The target is a glyoxalase/bleomycin resistance/dioxygenase superfamily protein from Actinomycetes.

Target sequence: MGLYHLAWEVDTLTDLASMREKLIEAGALTGASNHGSTKALYARDPDGIEFEVCWLVPDDRVEEELVPGMPPTRPLDIDGEIERYGPETPSGPRTDPAVWERIFARRS

The binder is a 116-residue nanobody, starting from: QLQLVESGGGLVQAGGSMRLSCAASGTISIFFMGWHRQAPGKQRELVAKIMFDGAVYDDSVKGRFTISRDNTKNTVYLQMNSLKVEDTAVYYCAATSLTKTMKRYWGQGTQVTVSS

The predicted pose of the binder on its target:
């Protein structure tokens, strides 16, 4: 599988928070992680297929997440991310291929 | 209430190709879309599923089947190549809503018969 696994990108962090609640209600949520440039929820659908719901830090702020020595995966605090980036800030875009390369390298 | 209608099934010779379509009554961009099949005497099984960023396939169809979708037409496709007699089944389109607690919607099914 190339640059993606099964994932759904939401528009805003408010949408990510709402999706987290709906996945909990459905008994589908299996995890949540802060990958720095990507804020992710993990879940399993009724067929047992795992998938991700994510919000991507915009290109013009993504370097704020590239802190030397910082663990690549941390617990996700959506309220903290909303405070930092804003509740309605659009996910992405990813217009620089090098940013995409860094995102996928850090997730593997 | 999302409604799903399959079409494109029928009789096809082994080694042949067939394309199934699933027309949805509403926007499918927020749904996980999939194809399942049920052969005589067997349980319904997942064939392929498409999510926003990718697709998964049952091992028995990998390399032969391709799922795709056109969100502007609210339609999902299953391209089936190199068909085998064991692909004979009723094929069902399925939609799963993330925004409605993983509710599932099913089509009525379309028969695919592969003759040797």
């Amino acid at each position: 599988m190339g640059l993606y696994h099964l994932a759904w990108e939401v528009d805003t962090l408010t949408d990510l928070a709402s999706m987290r609640e709906k996945l909990i209600e459905a008994g589908a949520l299996t995890g949540a992680s802060n990958h720095g440039s990507t804020k992710a929820l993990y879940a399993r659908d009724p067929d047992g297929i795992e998938f991700e719901v994510c919000w991507l830090v915009p290109d013009d702020r993504v370097e704020e997440e590239l802190v030397p020595g910082m663990p690549p995966t941390r617990p996700l605090d959506i309220d903290g991310e909303i405070e930092r980036y804003g509740p309605e800030t659009p996910s992405g875009p990813r217009t620089d291929p090098a940013v995409w390369e860094r995102i996928f390298a850090r997730r593997s | 209430q999302l409604q799903l209608v399959e079409s494109g099934g029928g009789l096809v010779q082994a080694g042949g190709s067939m394309r199934l379509s699933c027309a949805a009554s509403g926007t499918i961009s927020i749904f996980f879309m999939g194809w399942h099949r049920q052969a005589p005497g067997k349980q319904r099984e997942l064939v392929a599923k498409i999510m926003f960023d990718g697709a998964v396939y049952d091992d028995s169809v990998k390399g032969r089947f391709t799922i795709s979708r056109d969100n502007t037409k609210n339609t999902v496709y299953l391209q089936m190549n190199s068909l085998k007699v064991e692909d004979t089944a009723v094929y069902y389109c399925a939609a799963t809503s993330l925004t409605k607690t993983m509710k599932r919607y099913w089509g009525q099914g379309t028969q695919v018969t592969v003759s040797s």

Residues are numbered sequentially along each chain, not by an antibody scheme. The target's site combines hydrophobic strand residues (Leu6, Trp8, Ile49, Phe51), a helical stretch from Met19 to Ala26, and an acidic patch where Asp45 and Asp47 flank Pro46. All structures and outcomes here are computed predictions, not measurements. Each mutant is made from, and compared with, the best design so far, called the incumbent.

## Mutant 1: Ser29 and Gly54

With tyrosine in place of Ser29 (CDR1) and valine in place of Gly54 (CDR2), the nanobody underperforms in silico. The small original residues only graze target Trp8 and Leu6, respectively. Added bulk may fit poorly, but the mutant has no reliable pose to confirm this.

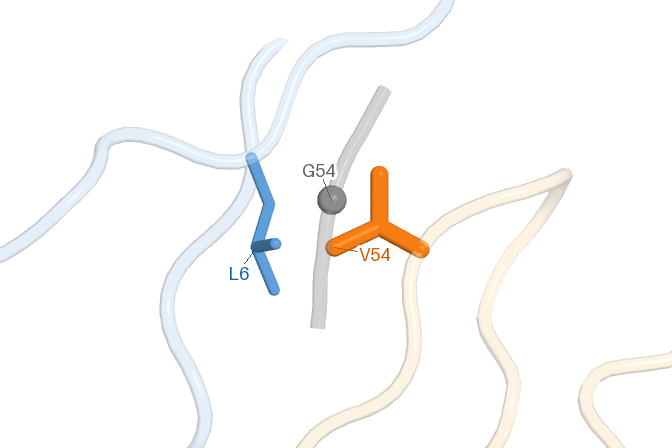
Valine in place of Gly54 near target Leu6, with the old residue gray, the new one orange and the target blue. Dashes in these pictures mark polar contacts in a single prediction; only those that persist from model to model count as bonds in the text.

## Mutant 2: Phe52 and Arg104

Tyrosine in place of Phe52 (CDR2) and phenylalanine in place of Arg104 (CDR3) make a poorer predicted binder. Phe52 skims target residues 7 to 9, while Arg104 rests on target Pro46 and forms a salt bridge with Asp47. Phenylalanine cannot keep that bridge, though with the mutant's placement uncertain, either change could be responsible.

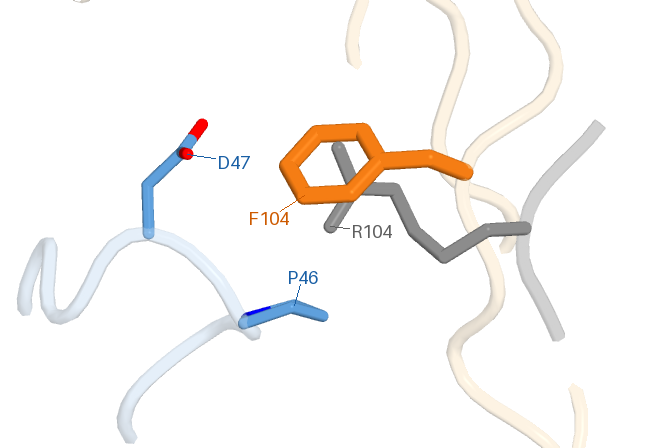
Phenylalanine in place of Arg104, beside target Pro46 and Asp47.

## Mutant 3: Gly54 and Arg104

With serine in place of Gly54 and threonine in place of Arg104, computed binding goes down. Serine restricts a flexible backbone near target Leu6, and threonine removes the charge facing target Asp47. No dependable structure emerges to show which matters.

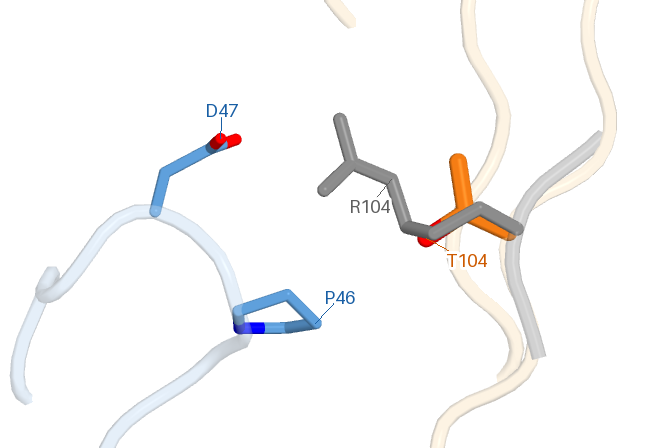
Threonine in place of Arg104, beside target Pro46 and Asp47.

## Mutant 4: Met51 and Arg104

Phenylalanine in place of Met51 (CDR2), paired with threonine in place of Arg104, is disfavored by the calculation. A rigid ring replaces the flexible chain lying against target Leu6, and position 104 again loses its charge. The pose is unresolved, and the result speaks only for the pair.

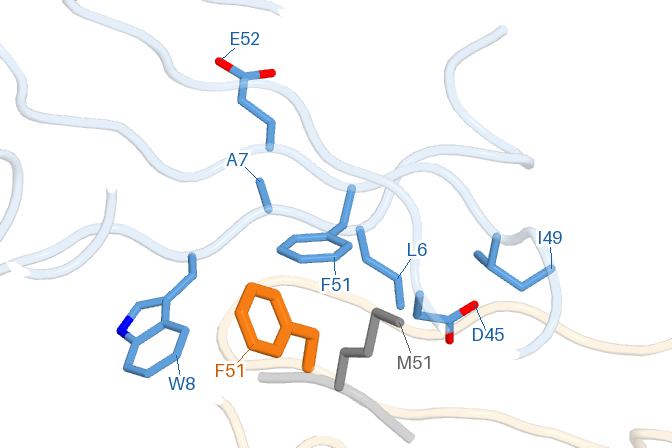
Phenylalanine in place of binder Met51, among target residues including Leu6, Trp8 and Phe51.

## Mutant 5: Asp53 and Arg104

Serine in place of Asp53 (CDR2) and glutamate in place of Arg104 are predicted to destabilize the complex. Asp53 only brushes target Ala7. Glutamate would bring a negative charge near target Asp47, so repulsion is plausible, although there is no trustworthy pose to check.

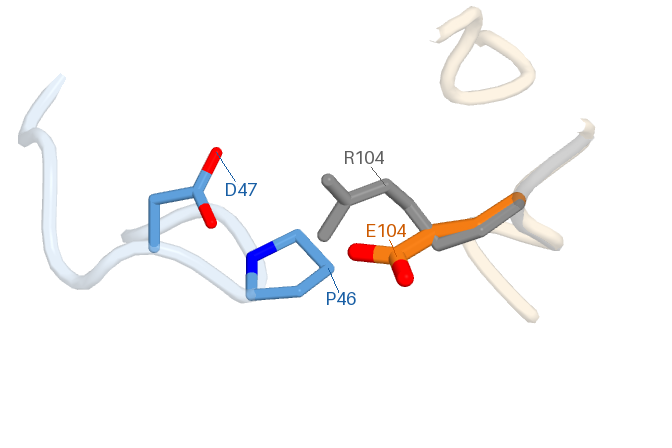
Glutamate in place of Arg104, overlaid on the incumbent's pose near target Pro46 and Asp47.

## Mutant 6: Phe32 and Lys49

The mutant with isoleucine in place of Phe32 (CDR1) and tyrosine in place of Lys49 (CDR2) underperforms in silico. Phe32 lies against target Asp45 and Phe51, and Lys49 forms salt bridges with target Asp45 and Asp47. Losing that charge pairing is a likely cost, but the mutant cannot be placed with confidence.

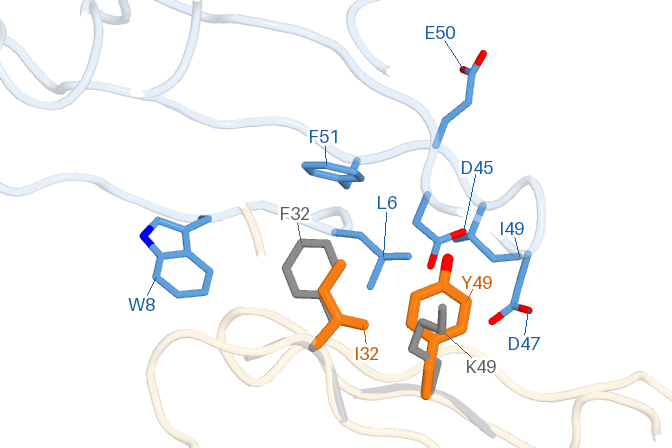
Tyrosine in place of Lys49 and isoleucine in place of Phe32, overlaid on the incumbent's pose near target Asp45, Asp47 and Phe51.

## Mutant 7: Ile30 and Asp53

Tyrosine in place of Ile30 (CDR1) and isoleucine in place of Asp53 leave computed binding about level. Tyr30 meets target Trp8 as isoleucine does. Ile53 makes a backbone-to-backbone hydrogen bond with target Ala7 and reaches target Trp100. These contacts bring no net gain, and the starting design remains the incumbent.

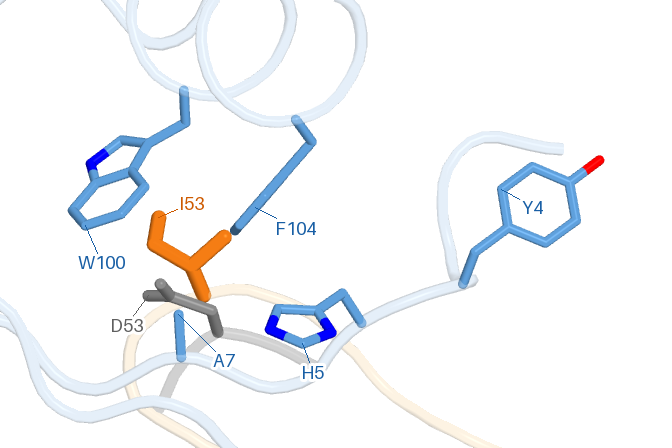
Isoleucine in place of Asp53, with target residues including Ala7, Trp100 and Phe104.

## Mutant 8: Thr99 and Arg104

Lysine in place of Thr99 and asparagine in place of Arg104, both in CDR3, give a poorer predicted binder. Thr99 lightly touches target Met19 and Lys22, so lysine there might meet a like charge, while asparagine cannot form a salt bridge with target Asp47. Without a settled pose, both explanations are tentative.

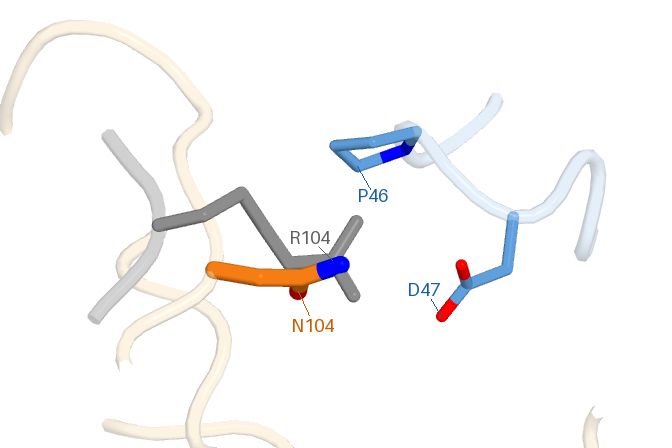
Asparagine in place of Arg104, beside target Pro46 and Asp47.

## Mutant 9: Phe32 and Phe52

With isoleucine in place of Phe32 and histidine in place of Phe52, computed binding goes up sharply. Ile32 keeps contact with target Phe51, while His52 settles against target Trp8, which the old ring hardly reaches. The smaller side chains may let the loops seat closer to the strands, though neither change is tested alone. This mutant becomes the incumbent.

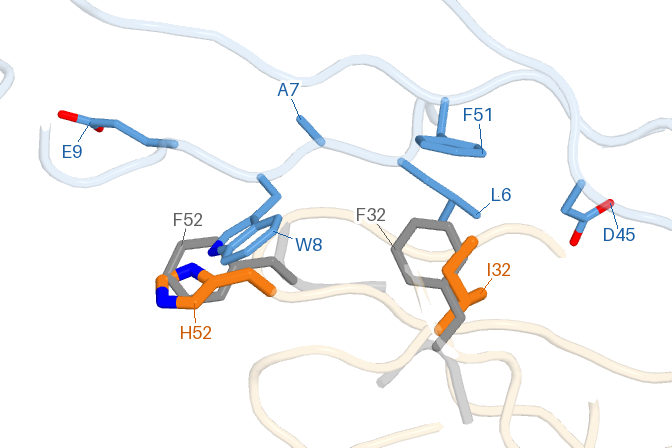
Isoleucine in place of Phe32 and histidine in place of Phe52, near target Trp8, Asp45 and Phe51.

## Mutant 10: Lys49 and Thr96

Asparagine in place of Lys49 and phenylalanine in place of Thr96 (CDR3) are strongly disfavored by the calculation. In the incumbent, Lys49 pairs with target Asp45 and Asp47 and lies along Leu6 and Ile49, while Thr96 sits on target Pro46. Asparagine lacks lysine's reach and charge, and phenylalanine may crowd the proline. No credible pose is available to separate these effects.

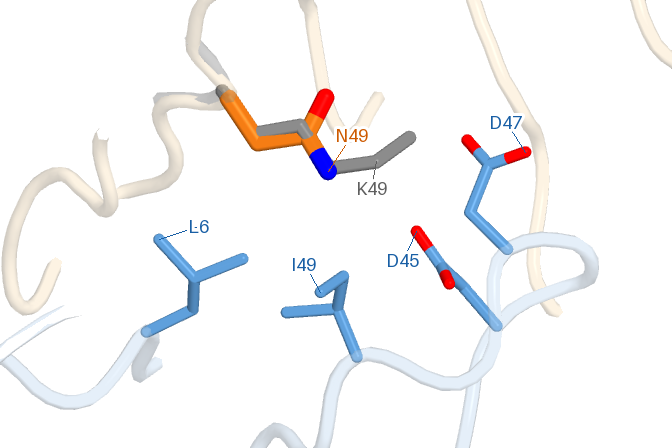
Asparagine in place of Lys49, overlaid on the incumbent's pose near target Leu6, Asp45, Asp47 and Ile49.

## Mutant 11: Met51 and Val56

Isoleucine in place of both Met51 and Val56 (CDR2) is predicted to destabilize the complex. Ile51 retains methionine's contacts with target Leu6, Ala7, Trp8 and Phe51, and Ile56 reaches target Ile49 as well as Leu6. However, binder Asp53 loses its packing and backbone hydrogen bond with target Ala7, suggesting that the new shapes displace the loop.

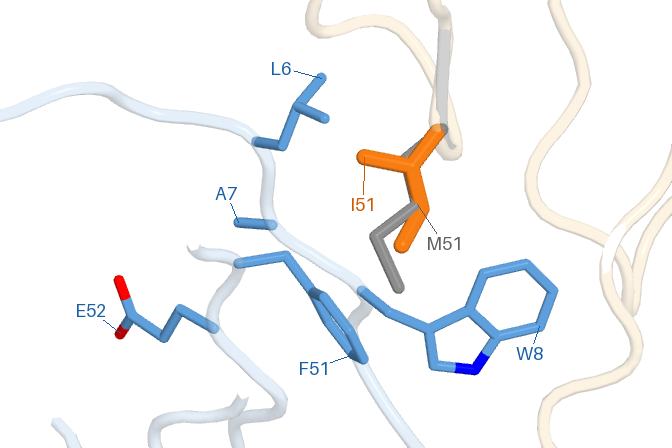
Isoleucine in place of binder Met51, near target Leu6, Ala7, Trp8 and Phe51.

## Mutant 12: Ile28 and Arg104

Carrying aspartate in place of Ile28 (CDR1) and threonine in place of Arg104, this mutant outperforms the incumbent in silico. Position 28 has no lasting target contact before or after. Thr104 gives up the salt bridge to target Asp47 and merely brushes Pro46.

Elsewhere, binder Phe31 gains packing against target Trp8, Met19 and Phe51, as binder Leu98 leaves the latter two and Lys49 leaves target Ile49. This repacking may explain the gain. Threonine at 104 also appears in mutants 3 and 4, so its effect may depend on the surrounding sequence. Both changes carry forward.

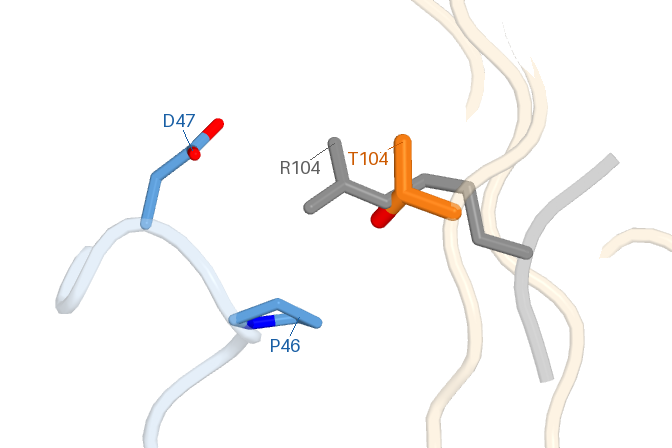
Threonine in place of Arg104, with target Pro46 and Asp47.

## Mutant 13: Val56 and Leu98

Leucine in place of Val56 and glutamine in place of Leu98 (CDR3) send computed binding down. Leu56 keeps target Leu6 but loses His5. Where Leu98 leans on target Lys22 and Leu23, polar glutamine only skims Trp8, Met19 and Lys22. Binder framework His36 also loses its hydrogen bond to target Asp47. These losses apparently outweigh new contacts from binder Phe31 to target Leu23 and from binder Met102 to target Ala26.

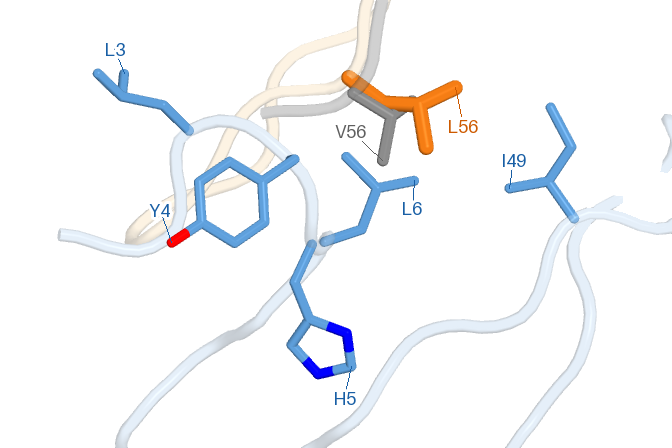
Leucine in place of Val56, near target His5, Leu6 and Ile49.

## Mutant 14: Phe31 and Asp53

Tryptophan in place of Phe31 (CDR1) and isoleucine in place of Asp53 yield a comparable predicted binder. The larger ring keeps its partners and adds target Val53. Ile53 gains target Trp100 and Phe104 but gives up Trp8 and a hydrogen bond to the Glu9 backbone. Binder Lys49 trades target Leu6 for Ile49, and binder Lys100 leaves target Glu25. Gains and losses seem to cancel, and the incumbent stays.

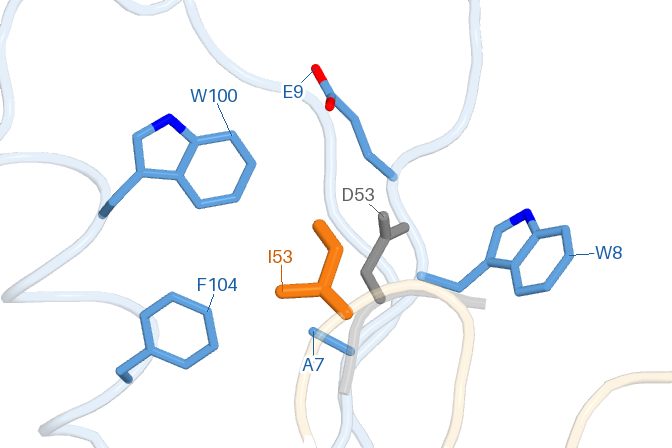
Isoleucine in place of Asp53, with target Ala7, Trp8, Glu9, Trp100 and Phe104.

## Mutant 15: His52 and Lys100

Phenylalanine in place of His52 and glycine in place of Lys100 (CDR3) are neither favored nor disfavored by the calculation. Either ring at 52 rests on target Trp8, suggesting that histidine is not essential here. Glycine only grazes target Glu25 and Ala26, whereas lysine lies against Glu25, and binder Phe31 loses target Trp8 and Met19. The contacts do not explain why these losses cost so little. Neither change is kept.

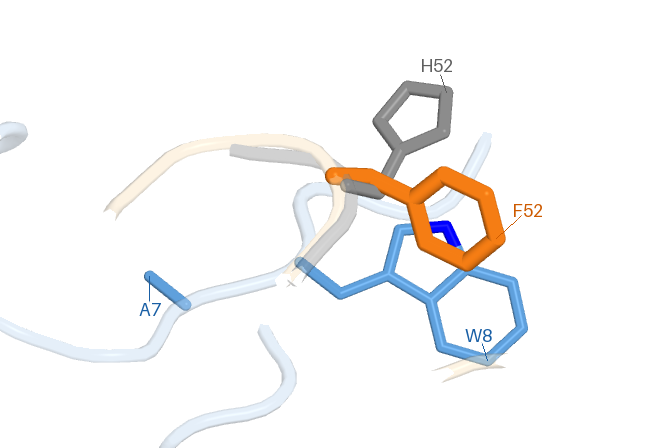
Phenylalanine in place of His52, beside target Ala7 and Trp8.

## Mutant 16: Met51 and Thr101

With tyrosine in place of both Met51 and Thr101 (CDR3), the nanobody is a far poorer predicted binder. Met51 nestles among target Leu6, Ala7, Trp8 and Phe51, while Thr101 just reaches target Ala26. Burying a hydroxyl in that hydrophobic pocket could be costly, as could bulk beside the helix, but the mutant's position is too uncertain to tell.

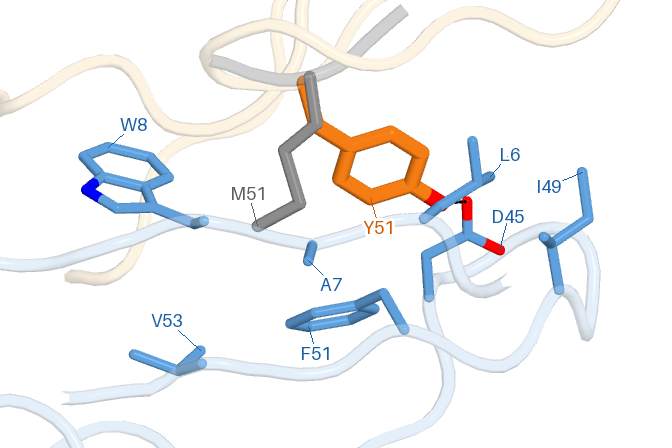
Tyrosine in place of binder Met51, among target residues including Leu6, Trp8 and Phe51.

## Mutant 17: Met51 and Gly54

Phenylalanine in place of Met51 and serine in place of Gly54 are predicted to stabilize the complex. The ring keeps methionine's pocket contacts and extends to target Val53. Where glycine makes only glancing contact, Ser54 lies against target Leu6 and hydrogen-bonds to the Ala7 backbone. Binder Lys49 also regains target Ile49.

In exchange, binder Phe31 loses target Trp8, Ile32 loses a contact with target Asp45, and Asp53 loses its backbone bond to target Ala7. A fuller pocket and the new hydrogen bond may outweigh these losses. Each change appears in an earlier disfavored pair, so context probably matters. Both are kept.

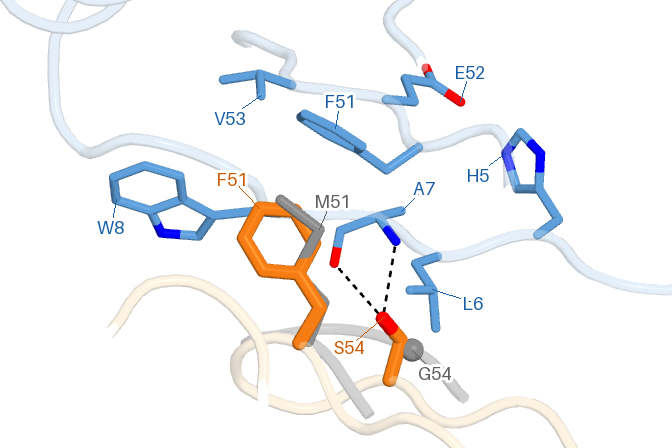
Phenylalanine in place of binder Met51 and serine in place of Gly54, near target Leu6, Ala7, Trp8, Phe51 and Val53.

## The resulting design

Mutant 17 is the best overall, a far better predicted binder than the start, with a confidently modelled interface. It carries Asp28, Ile32, Phe51, His52, Ser54 and Thr104.

Final sequence: QLQLVESGGGLVQAGGSMRLSCAASGTDSIFIMGWHRQAPGKQRELVAKIFHDSAVYDDSVKGRFTISRDNTKNTVYLQMNSLKVEDTAVYYCAATSLTKTMKTYWGQGTQVTVSS

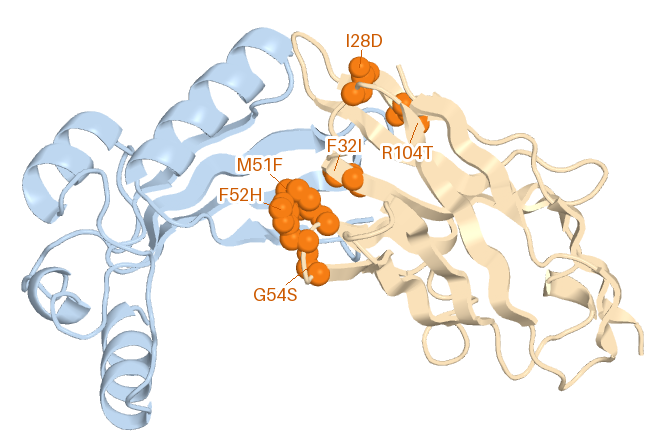
The final complex, with the target pale blue, the binder pale orange and side chains that differ from the start as orange spheres.

## What this target wants

The predictions favor hydrophobic coverage of the target's strands. Binder Phe51 fills the pocket lined by target Leu6, Trp8, Phe51 and Val53, supported by an aromatic residue at binder position 31 and isoleucine at 32. Along the strand, they favor a ring at binder position 52 against target Trp8, serine at 54 by the target's Ala7 backbone, and compact valine at 56.

At the acidic patch, the favored designs keep binder Lys49 paired with target Asp45 and Asp47, while a positive charge at binder position 104 is dispensable in the later designs. Framework His36 hydrogen-bonds to target Asp47, framework Leu46 covers target Ile49, and binder Thr96 and Met102 cover target Pro46.

The calculations disfavor mutants that remove binder Lys49, enlarge Val56, put glutamine at 98, or put isoleucine or tyrosine at 51. Extra contact with target Trp100 brings no net predicted benefit. Because every change comes with a partner, these preferences describe combinations and may shift in another background.